# Mutating a nanobody against 5-carboxymethyl-2-hydroxymuconate isomerase

The target is 5-carboxymethyl-2-hydroxymuconate isomerase from Acinetobacter, possibly a single domain of it: MPHVQVEYSANIQSLDKIGLLKQINQALITTGLVQAQDVKTRITANLDYVIGLGDTSQGYIHVQLSILSGRNETEKALLQDQVLIALQEFQAAAPQKLQVQLSSELIEMSKQFYRKAVVEIA

The starting binder is a 117-residue nanobody (VHH): QVQLVESGGGLVQAGGSLRLSCAASGITVSKFAMAWYRQDPGKQRALVARILKGDYTRYDDSVKGRFTISRDNAKNTVHLQMNSLKPEDTAVYYCNAISLRSGKEYWGQGTQVTVSS

The two are predicted to dock like this:
């Protein structure tokens, strides 16, 4: 059950957040390794951050992809790489020229210690 | 207008090879997830091979090691190299494109592959 957390440095202004989340989800779904209804993706702007020694000409977008254990190394690499490729197409503006560092991290959640339920609310 | 036009199908003896081509217009193949599907009479289309952005590939287990999907971005084409063909590979093969931005899906008209024993 993929859980996806995106965080970015707030100096990346006017980021198309929902568009980016949708592109990440589409990239994951198109691998055939995850089901659309299972992917949950969220994004947070980091207002307080430091890159290196305080270089204001840089920004970052980092994705943590959490998936259940049991996939082989090739499948995990594919998911990681497709997320990174999707990140490269982010759309935003910045008040100055900005070098944006992009990263994708994969974390395995143990099947043994994962629980899911569905509840309907009115 | 998005068009996907398949070519390269035909009749071949078992153990032979074919190379399918999909010429795309109205889309850029490097920006899409491209795939080959097959359809047997009376059945749903089944994925044979997919090539994702960054040239990452996925294959149905029955064709691994025998088929290779590739793309030529300069010619805006996608290929399926089909080696060591078997009679069970006989089907209509379709080119497929999925937009990673919108999820829109496009299909070609298909090309017949027939493998005789």
């Amino acid at each position: 059950m993929p859980h996806v957390q995106v965080e970015y440095s707030a100096n990346i202004q006017s980021l198309d957040k929902i568009g980016l989340l949708k592109q990440i989800n589409q990239a994951l779904i198109t691998t055939g390794l995850v089901q659309a209804q299972d992917v949950k993706t969220r994004i947070t702007a980091n207002l307080d951050y430091v890159i290196g020694l305080g270089d204001t000409s840089q920004g970052y977008i980092h994705v943590q992809l959490s998936i259940l254990s049991g996939r082989n190394e090739t499948e995990k690499a594919l998911l990681q790489d497709q997320v990174l490729i999707a990140l490269q197409e982010f759309q935003a503006a910045a008040p100055q020229k900005l070098q944006v560092q992009l990263s994708s991290e994969l974390i395995e959640m143990s099947k043994q210690f994962y629980r899911k339920a569905v509840v309907e609310i009115a | 207008q998005v068009q996907l036009v398949e070519s390269g199908g035909g009749l071949v003896q078992a153990g032979g090879s074919l190379r399918l081509s999909c010429a795309a217009s109205g889309i850029t193949v490097s920006k899409f997830a491209m795939a080959w599907y097959r359809q047997d009479p009376g059945k749903q289309r089944a994925l044979v091979a997919r090539i994702l952005k960054g040239d990452y590939t996925r294959y149905d287990d029955s064709v691994k090691g025998r088929f290779t999907i590739s793309r030529d971005n300069a010619k805006n084409t996608v290929h399926l190299q089909m080696n060591s063909l078997k009679p069970e590979d006989t089907a209509v093969y379709y080119c497929n494109a999925i937009s990673l931005r919108s999820g829109k899906e496009y299909w070609g008209q298909g090309t017949q592959v027939t493998v005789s024993s």

The site is mostly helical. One stretch of the target contributes Q23, Q26, A27, T30 and T31, followed by loop residue L33, and another runs from T74 to E89. The nanobody meets it with its CDR2 and CDR3 loops. Residues are numbered sequentially along each chain, not by an antibody scheme.

Every structure and outcome here is a computed prediction, and none comes from an assay. Each variant is built on the running best and compared with it, beginning with the starting binder.

## 1. Y56->T

Q: Binder Y56, in CDR2, rests against target L78, D81 and I85 and hydrogen-bonds to D81. Is Y56->T predicted to enhance affinity, reduce it or be neutral?

A: It is predicted to reduce affinity sharply. The variant cannot be placed reliably on the target. Threonine keeps a hydroxyl, but is probably too short to reach D81 or cover the surface beneath the ring.

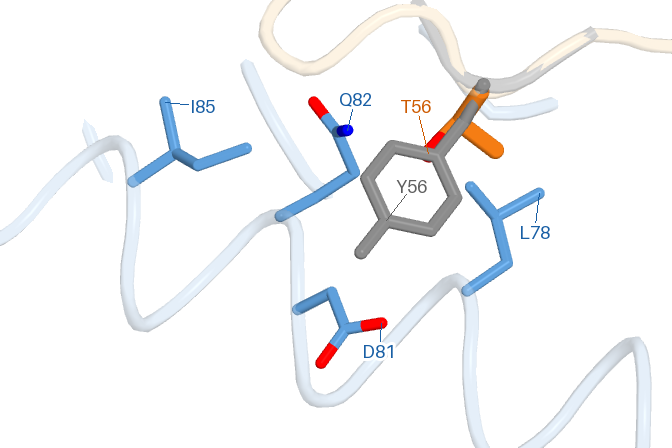
Y56->T laid onto the earlier design's pose near target L78, D81, Q82 and I85, with the old side chain gray, the new one orange and target residues blue. In every panel, a dashed line is a polar contact in that particular model; a bond that most other predictions lack is treated as absent in the text.

## 2. R50->S

Q: Binder R50, in CDR2, only grazes target T30. Does R50->S give a better, worse or equivalent predicted binder?

A: A much worse one, with no dependable binding arrangement. So light a contact does not explain the loss. Arginine may support neighboring binder side chains in a way serine cannot.

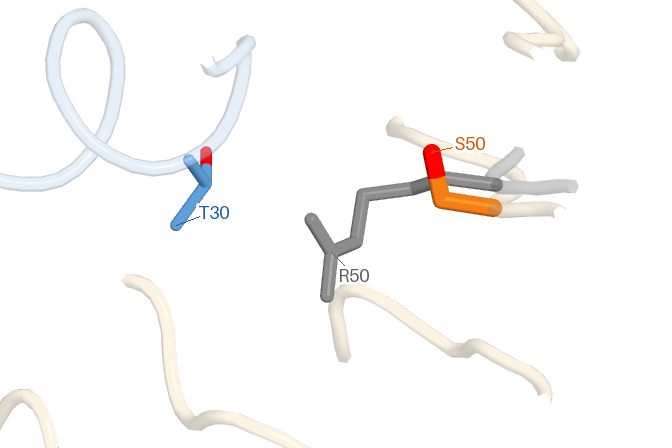
R50->S beside target T30.

## 3. I98->N

Q: Binder I98, in CDR3, brushes target Q26 and T30. Is I98->N expected to benefit engagement of the target?

A: No, it is predicted to be highly detrimental, and the docking becomes uncertain. Isoleucine makes little direct contact, so its hydrophobic bulk may instead brace CDR3, a job poorly suited to polar asparagine.

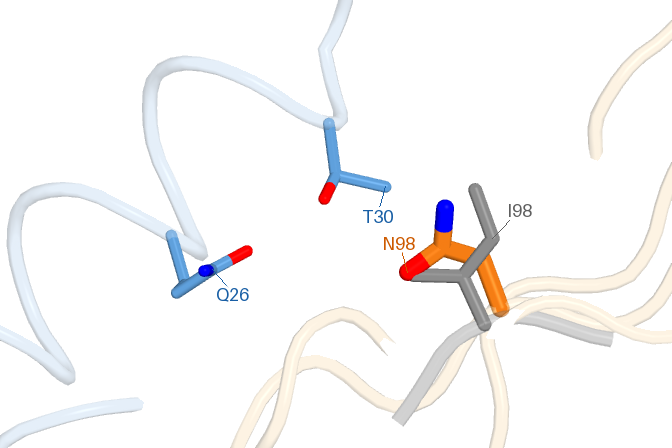
I98->N beside target Q26 and T30.

## 4. Y56->F

Q: Binder Y56 lies on target L78, D81 and I85, with a hydrogen bond to D81. Is predicted binding preserved in the Y56->F variant?

A: No, it is reduced, though less severely than with threonine. The model gives no trustworthy placement. Phenylalanine lacks only the hydroxyl, which suggests that the bond to D81 matters alongside the ring.

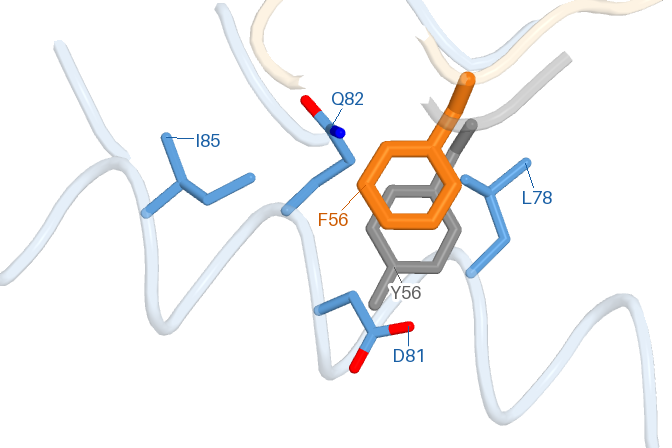
Y56->F near target L78, D81, Q82 and I85.

## 5. K53->E

Q: Binder K53, in CDR2, contacts target I85, forms a salt bridge with E89 and makes a backbone hydrogen bond to Q82. How does K53->E affect predicted affinity?

A: It lowers it greatly, leaving the complex ill-defined. The mutation puts a negative charge where target E89 had a positive partner, so repulsion is the likely cause.

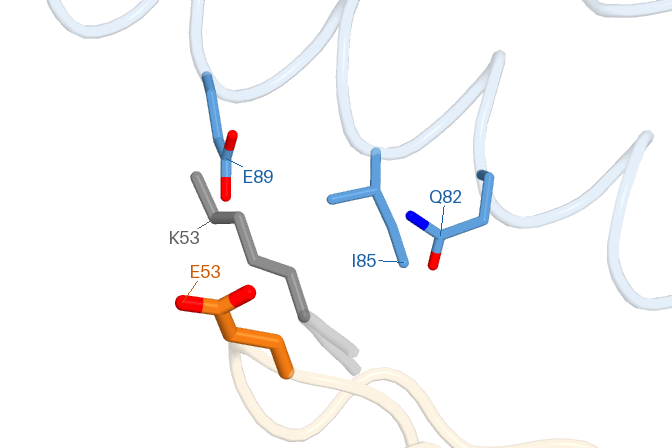
K53->E near target Q82, I85 and E89.

## 6. Y56->I

Q: Binder Y56 covers target L78 and I85 and hydrogen-bonds to D81. With Y56->I, is the modelled binder better, worse or equivalent?

A: Far worse, and its position on the target is unresolved. Isoleucine is hydrophobic, but offers neither a broad, flat face nor a hydrogen-bond donor. Hydrophobicity alone seems insufficient here.

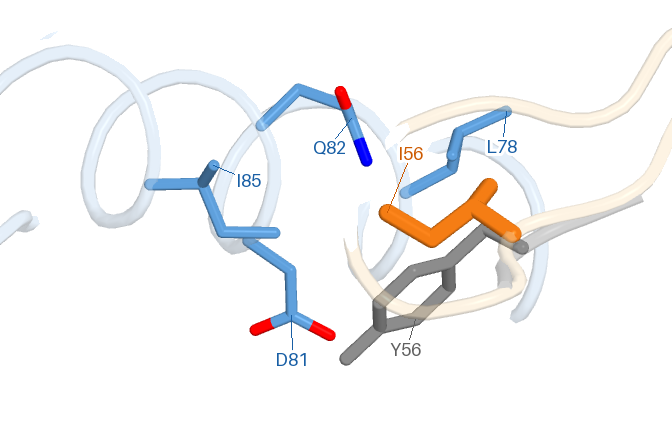
Y56->I laid onto the earlier design's pose near target L78, D81, Q82 and I85.

## 7. Y56->W

Q: Binder Y56 sets its ring against target L78, D81 and I85 and bonds to D81. Can Y56->W be regarded as beneficial for predicted binding?

A: Yes, it is beneficial, and this variant becomes the running best. W56 keeps L78 and the hydrogen bond to D81, and trades I85 for A77. Elsewhere, binder R50 settles against target T30, and binder R101 against target Q23. The indole probably suits this helix because it combines a wide aromatic face with an NH that can donate to aspartate.

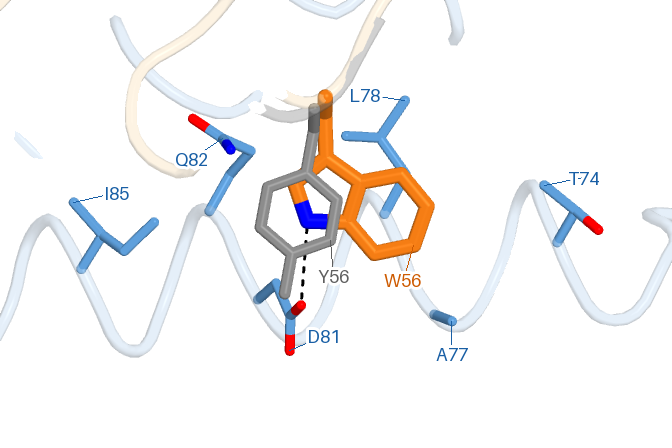
Y56->W among target T74, A77, L78, D81, Q82 and I85.

## 8. L100->M

Q: Binder L100, in CDR3, sits against target Q26 and T30. Is predicted binding preserved with L100->M?

A: Preserved and improved, so M100 joins W56 in the running best. Methionine retains both neighbors and also reaches target A27. Its longer, unbranched side chain probably follows the helix surface more closely.

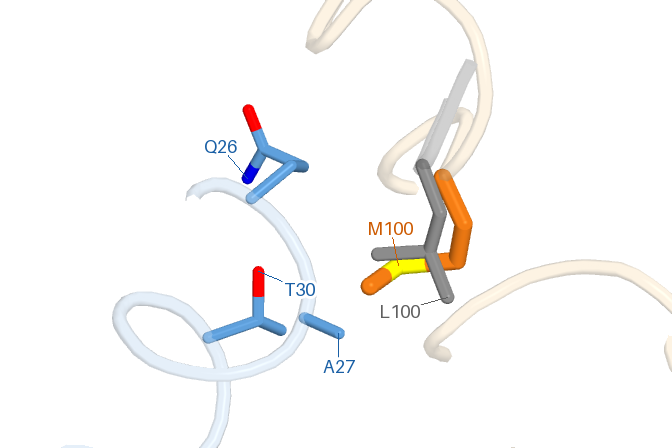
L100->M against target Q26, A27 and T30.

## 9. G54->F

Q: Binder G54, in CDR2, has only glancing contact with target I85. In the prediction, is G54->F affinity-enhancing, affinity-reducing or neutral?

A: Strongly affinity-reducing, and no convincing complex emerges. A large ring may crowd the interface, or the loop may need a backbone shape that glycine adopts most easily.

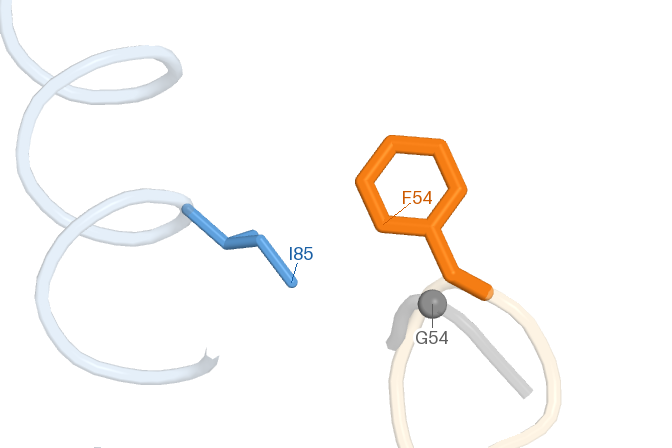
G54->F beside target I85.

## 10. S99->T

Q: Binder S99, in CDR3, skims target Q26. Is the S99->T variant expected to bind better, worse or equally well?

A: Worse. T99 skims Q26 just as serine does, so the contacts offer no explanation. Threonine's extra methyl group may disturb the loop's shape.

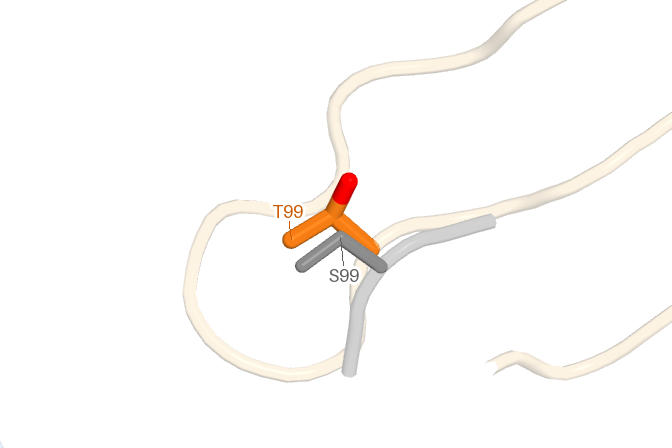
S99->T, with no target residue close enough to be drawn.

## 11. R50->L

Q: Binder R50 lies lightly against target T30. Does R50->L benefit modelled engagement of the target?

A: No, it is very detrimental, and the binder finds no reliable position. Since both small, polar serine and hydrophobic leucine fare badly, arginine's length or charged tip probably does something that its target contact does not reveal.

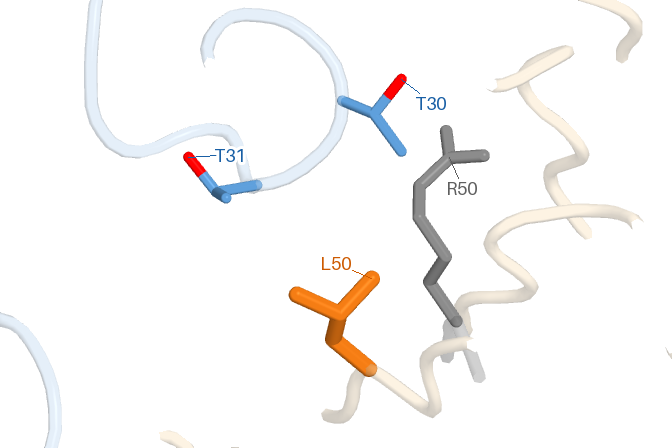
R50->L near target T30 and T31.

## 12. K53->R

Q: Binder K53 touches target I85, pairs with E89 and makes a backbone hydrogen bond to Q82. Does predicted binding hold up under K53->R?

A: It holds and improves, and R53 is carried forward with W56 and M100. Arginine keeps the Q82 bond and the I85 contact but shows no salt bridge to E89, so the contacts do not explain the gain. Taken with the glutamate variant, this suggests that positive charge suits the area even without a direct ion pair.

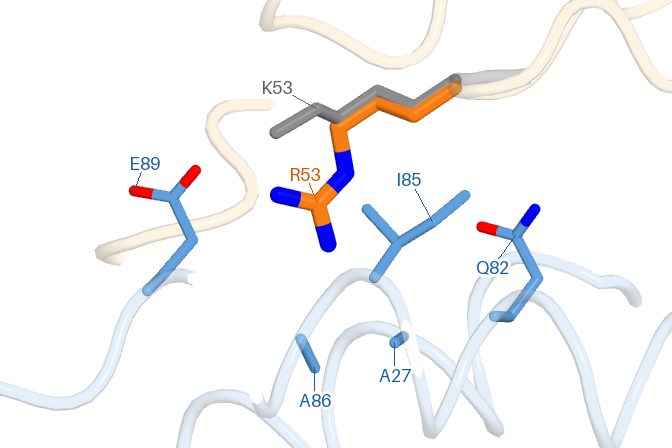
K53->R among target A27, Q82, I85, A86 and E89.

## 13. K31->R

Q: Binder K31, in CDR1, makes no persistent contact with the target. Does K31->R raise, lower or leave unchanged the predicted affinity?

A: It leaves it about the same, and the running best keeps K31. R31 does form a salt bridge with target E89. That pair may add little because exposed charges are already well solvated, and binder R101 already pairs with E89.

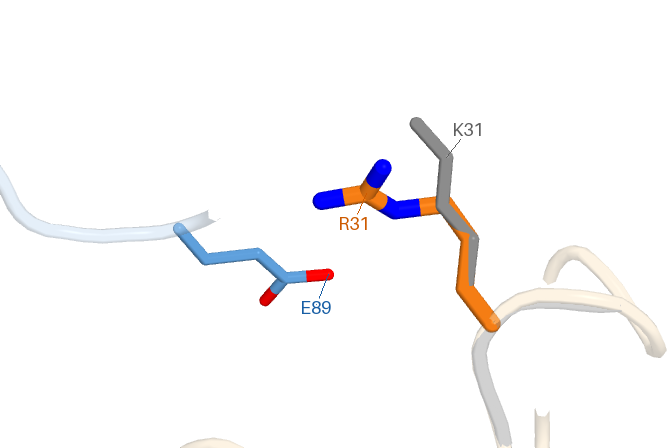
K31->R near target E89.

## 14. L52->N

Q: Binder L52, in CDR2, nestles among target T30, T31, L78 and Q82. Does L52->N make a better, worse or equivalent predicted binder?

A: A far worse one, without a credible bound arrangement. Leucine bridges the two helical stretches of the site. Asparagine is similar in size, but its amide probably loses water there without finding good hydrogen-bond partners.

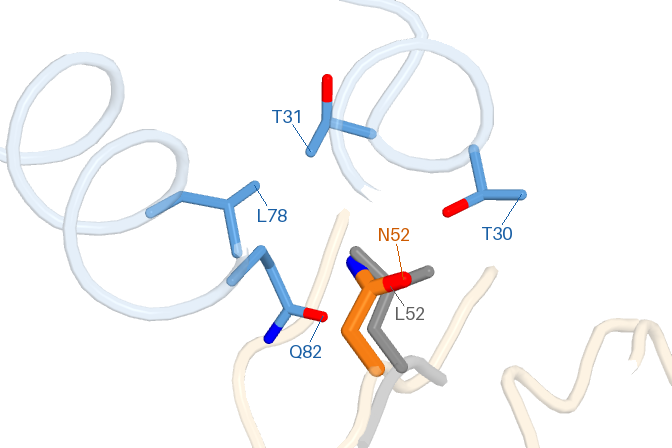
L52->N among target T30, T31, L78 and Q82.

## 15. W56->F

Q: Binder W56 lies across target A77, L78 and D81 and hydrogen-bonds to D81. Is W56->F beneficial for predicted engagement?

A: No, it is detrimental. F56 still meets L78 and D81, but loses A77 and the hydrogen bond. Phenylalanine thus trails both tyrosine and tryptophan, consistent with a preference for an aromatic side chain that carries a donor.

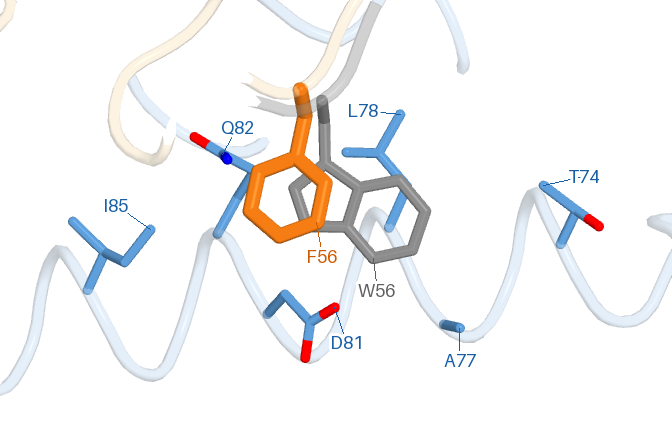
W56->F among target T74, A77, L78, D81, Q82 and I85.

## 16. G54->L

Q: Binder G54 just brushes target I85. Is modelled binding preserved in the G54->L variant?

A: No, it is reduced. L54 presses against target D81 and I85, while binder R53 gains a hydrogen bond to target Q82 and binder W56 reaches target T74. However, binder R101 loses its salt bridge with target E89. As with phenylalanine, a side chain here may strain the loop or shift the binder, outweighing any added contact.

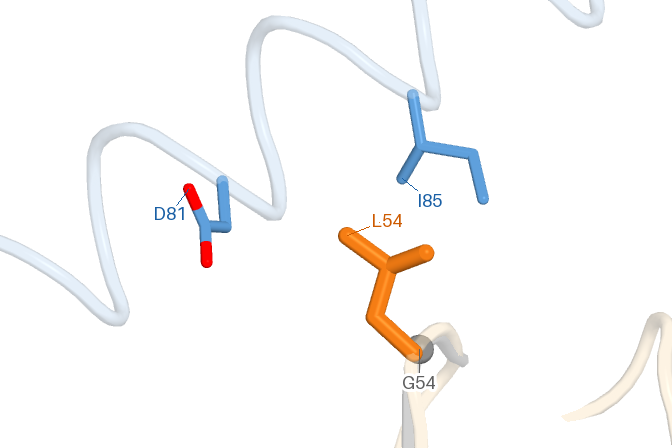
G54->L beside target D81 and I85.

## The best design

The best design overall carries Y56->W, L100->M and K53->R. It has a confidently modelled interface and is predicted to bind far better than the starting nanobody.

Its sequence is: QVQLVESGGGLVQAGGSLRLSCAASGITVSKFAMAWYRQDPGKQRALVARILRGDWTRYDDSVKGRFTISRDNAKNTVHLQMNSLKPEDTAVYYCNAISMRSGKEYWGQGTQVTVSS

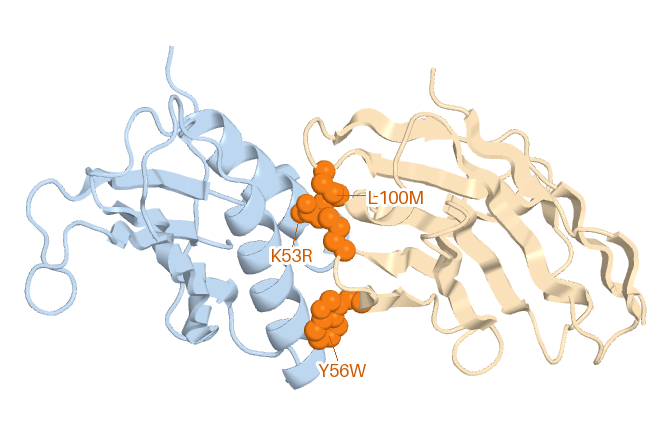
The whole final complex, with the target pale blue, the binder pale orange and the side chains that differ from the start as orange spheres.

## What this target wants from a binder

The predictions favor an interface carried mainly by CDR2. Binder position 52 suits a hydrophobic side chain, here leucine, between target T30, T31, L78 and Q82. Position 56 favors an aromatic ring that can donate a hydrogen bond to target D81, with tryptophan ahead of tyrosine. Position 53, near target I85 and E89, favors a long, positive side chain, with arginine ahead of lysine. In CDR3, flexible methionine at 100 is preferred to leucine along target Q26, A27 and T30.

Binder R58 bonds to the backbone of target T31 and rests on L33 and L78, while binder R101 pairs with target E89. Neither is mutated, so their importance is untested.

The predictions also favor keeping binder R50, G54, I98 and S99, despite their modest target contact. They argue against negative charge at 53, a polar amide at 52 or 98, bulk at 54, and side chains at 56 that lack a ring or a donor. Extra contacts alone, including a new salt bridge, do not assure better predicted binding.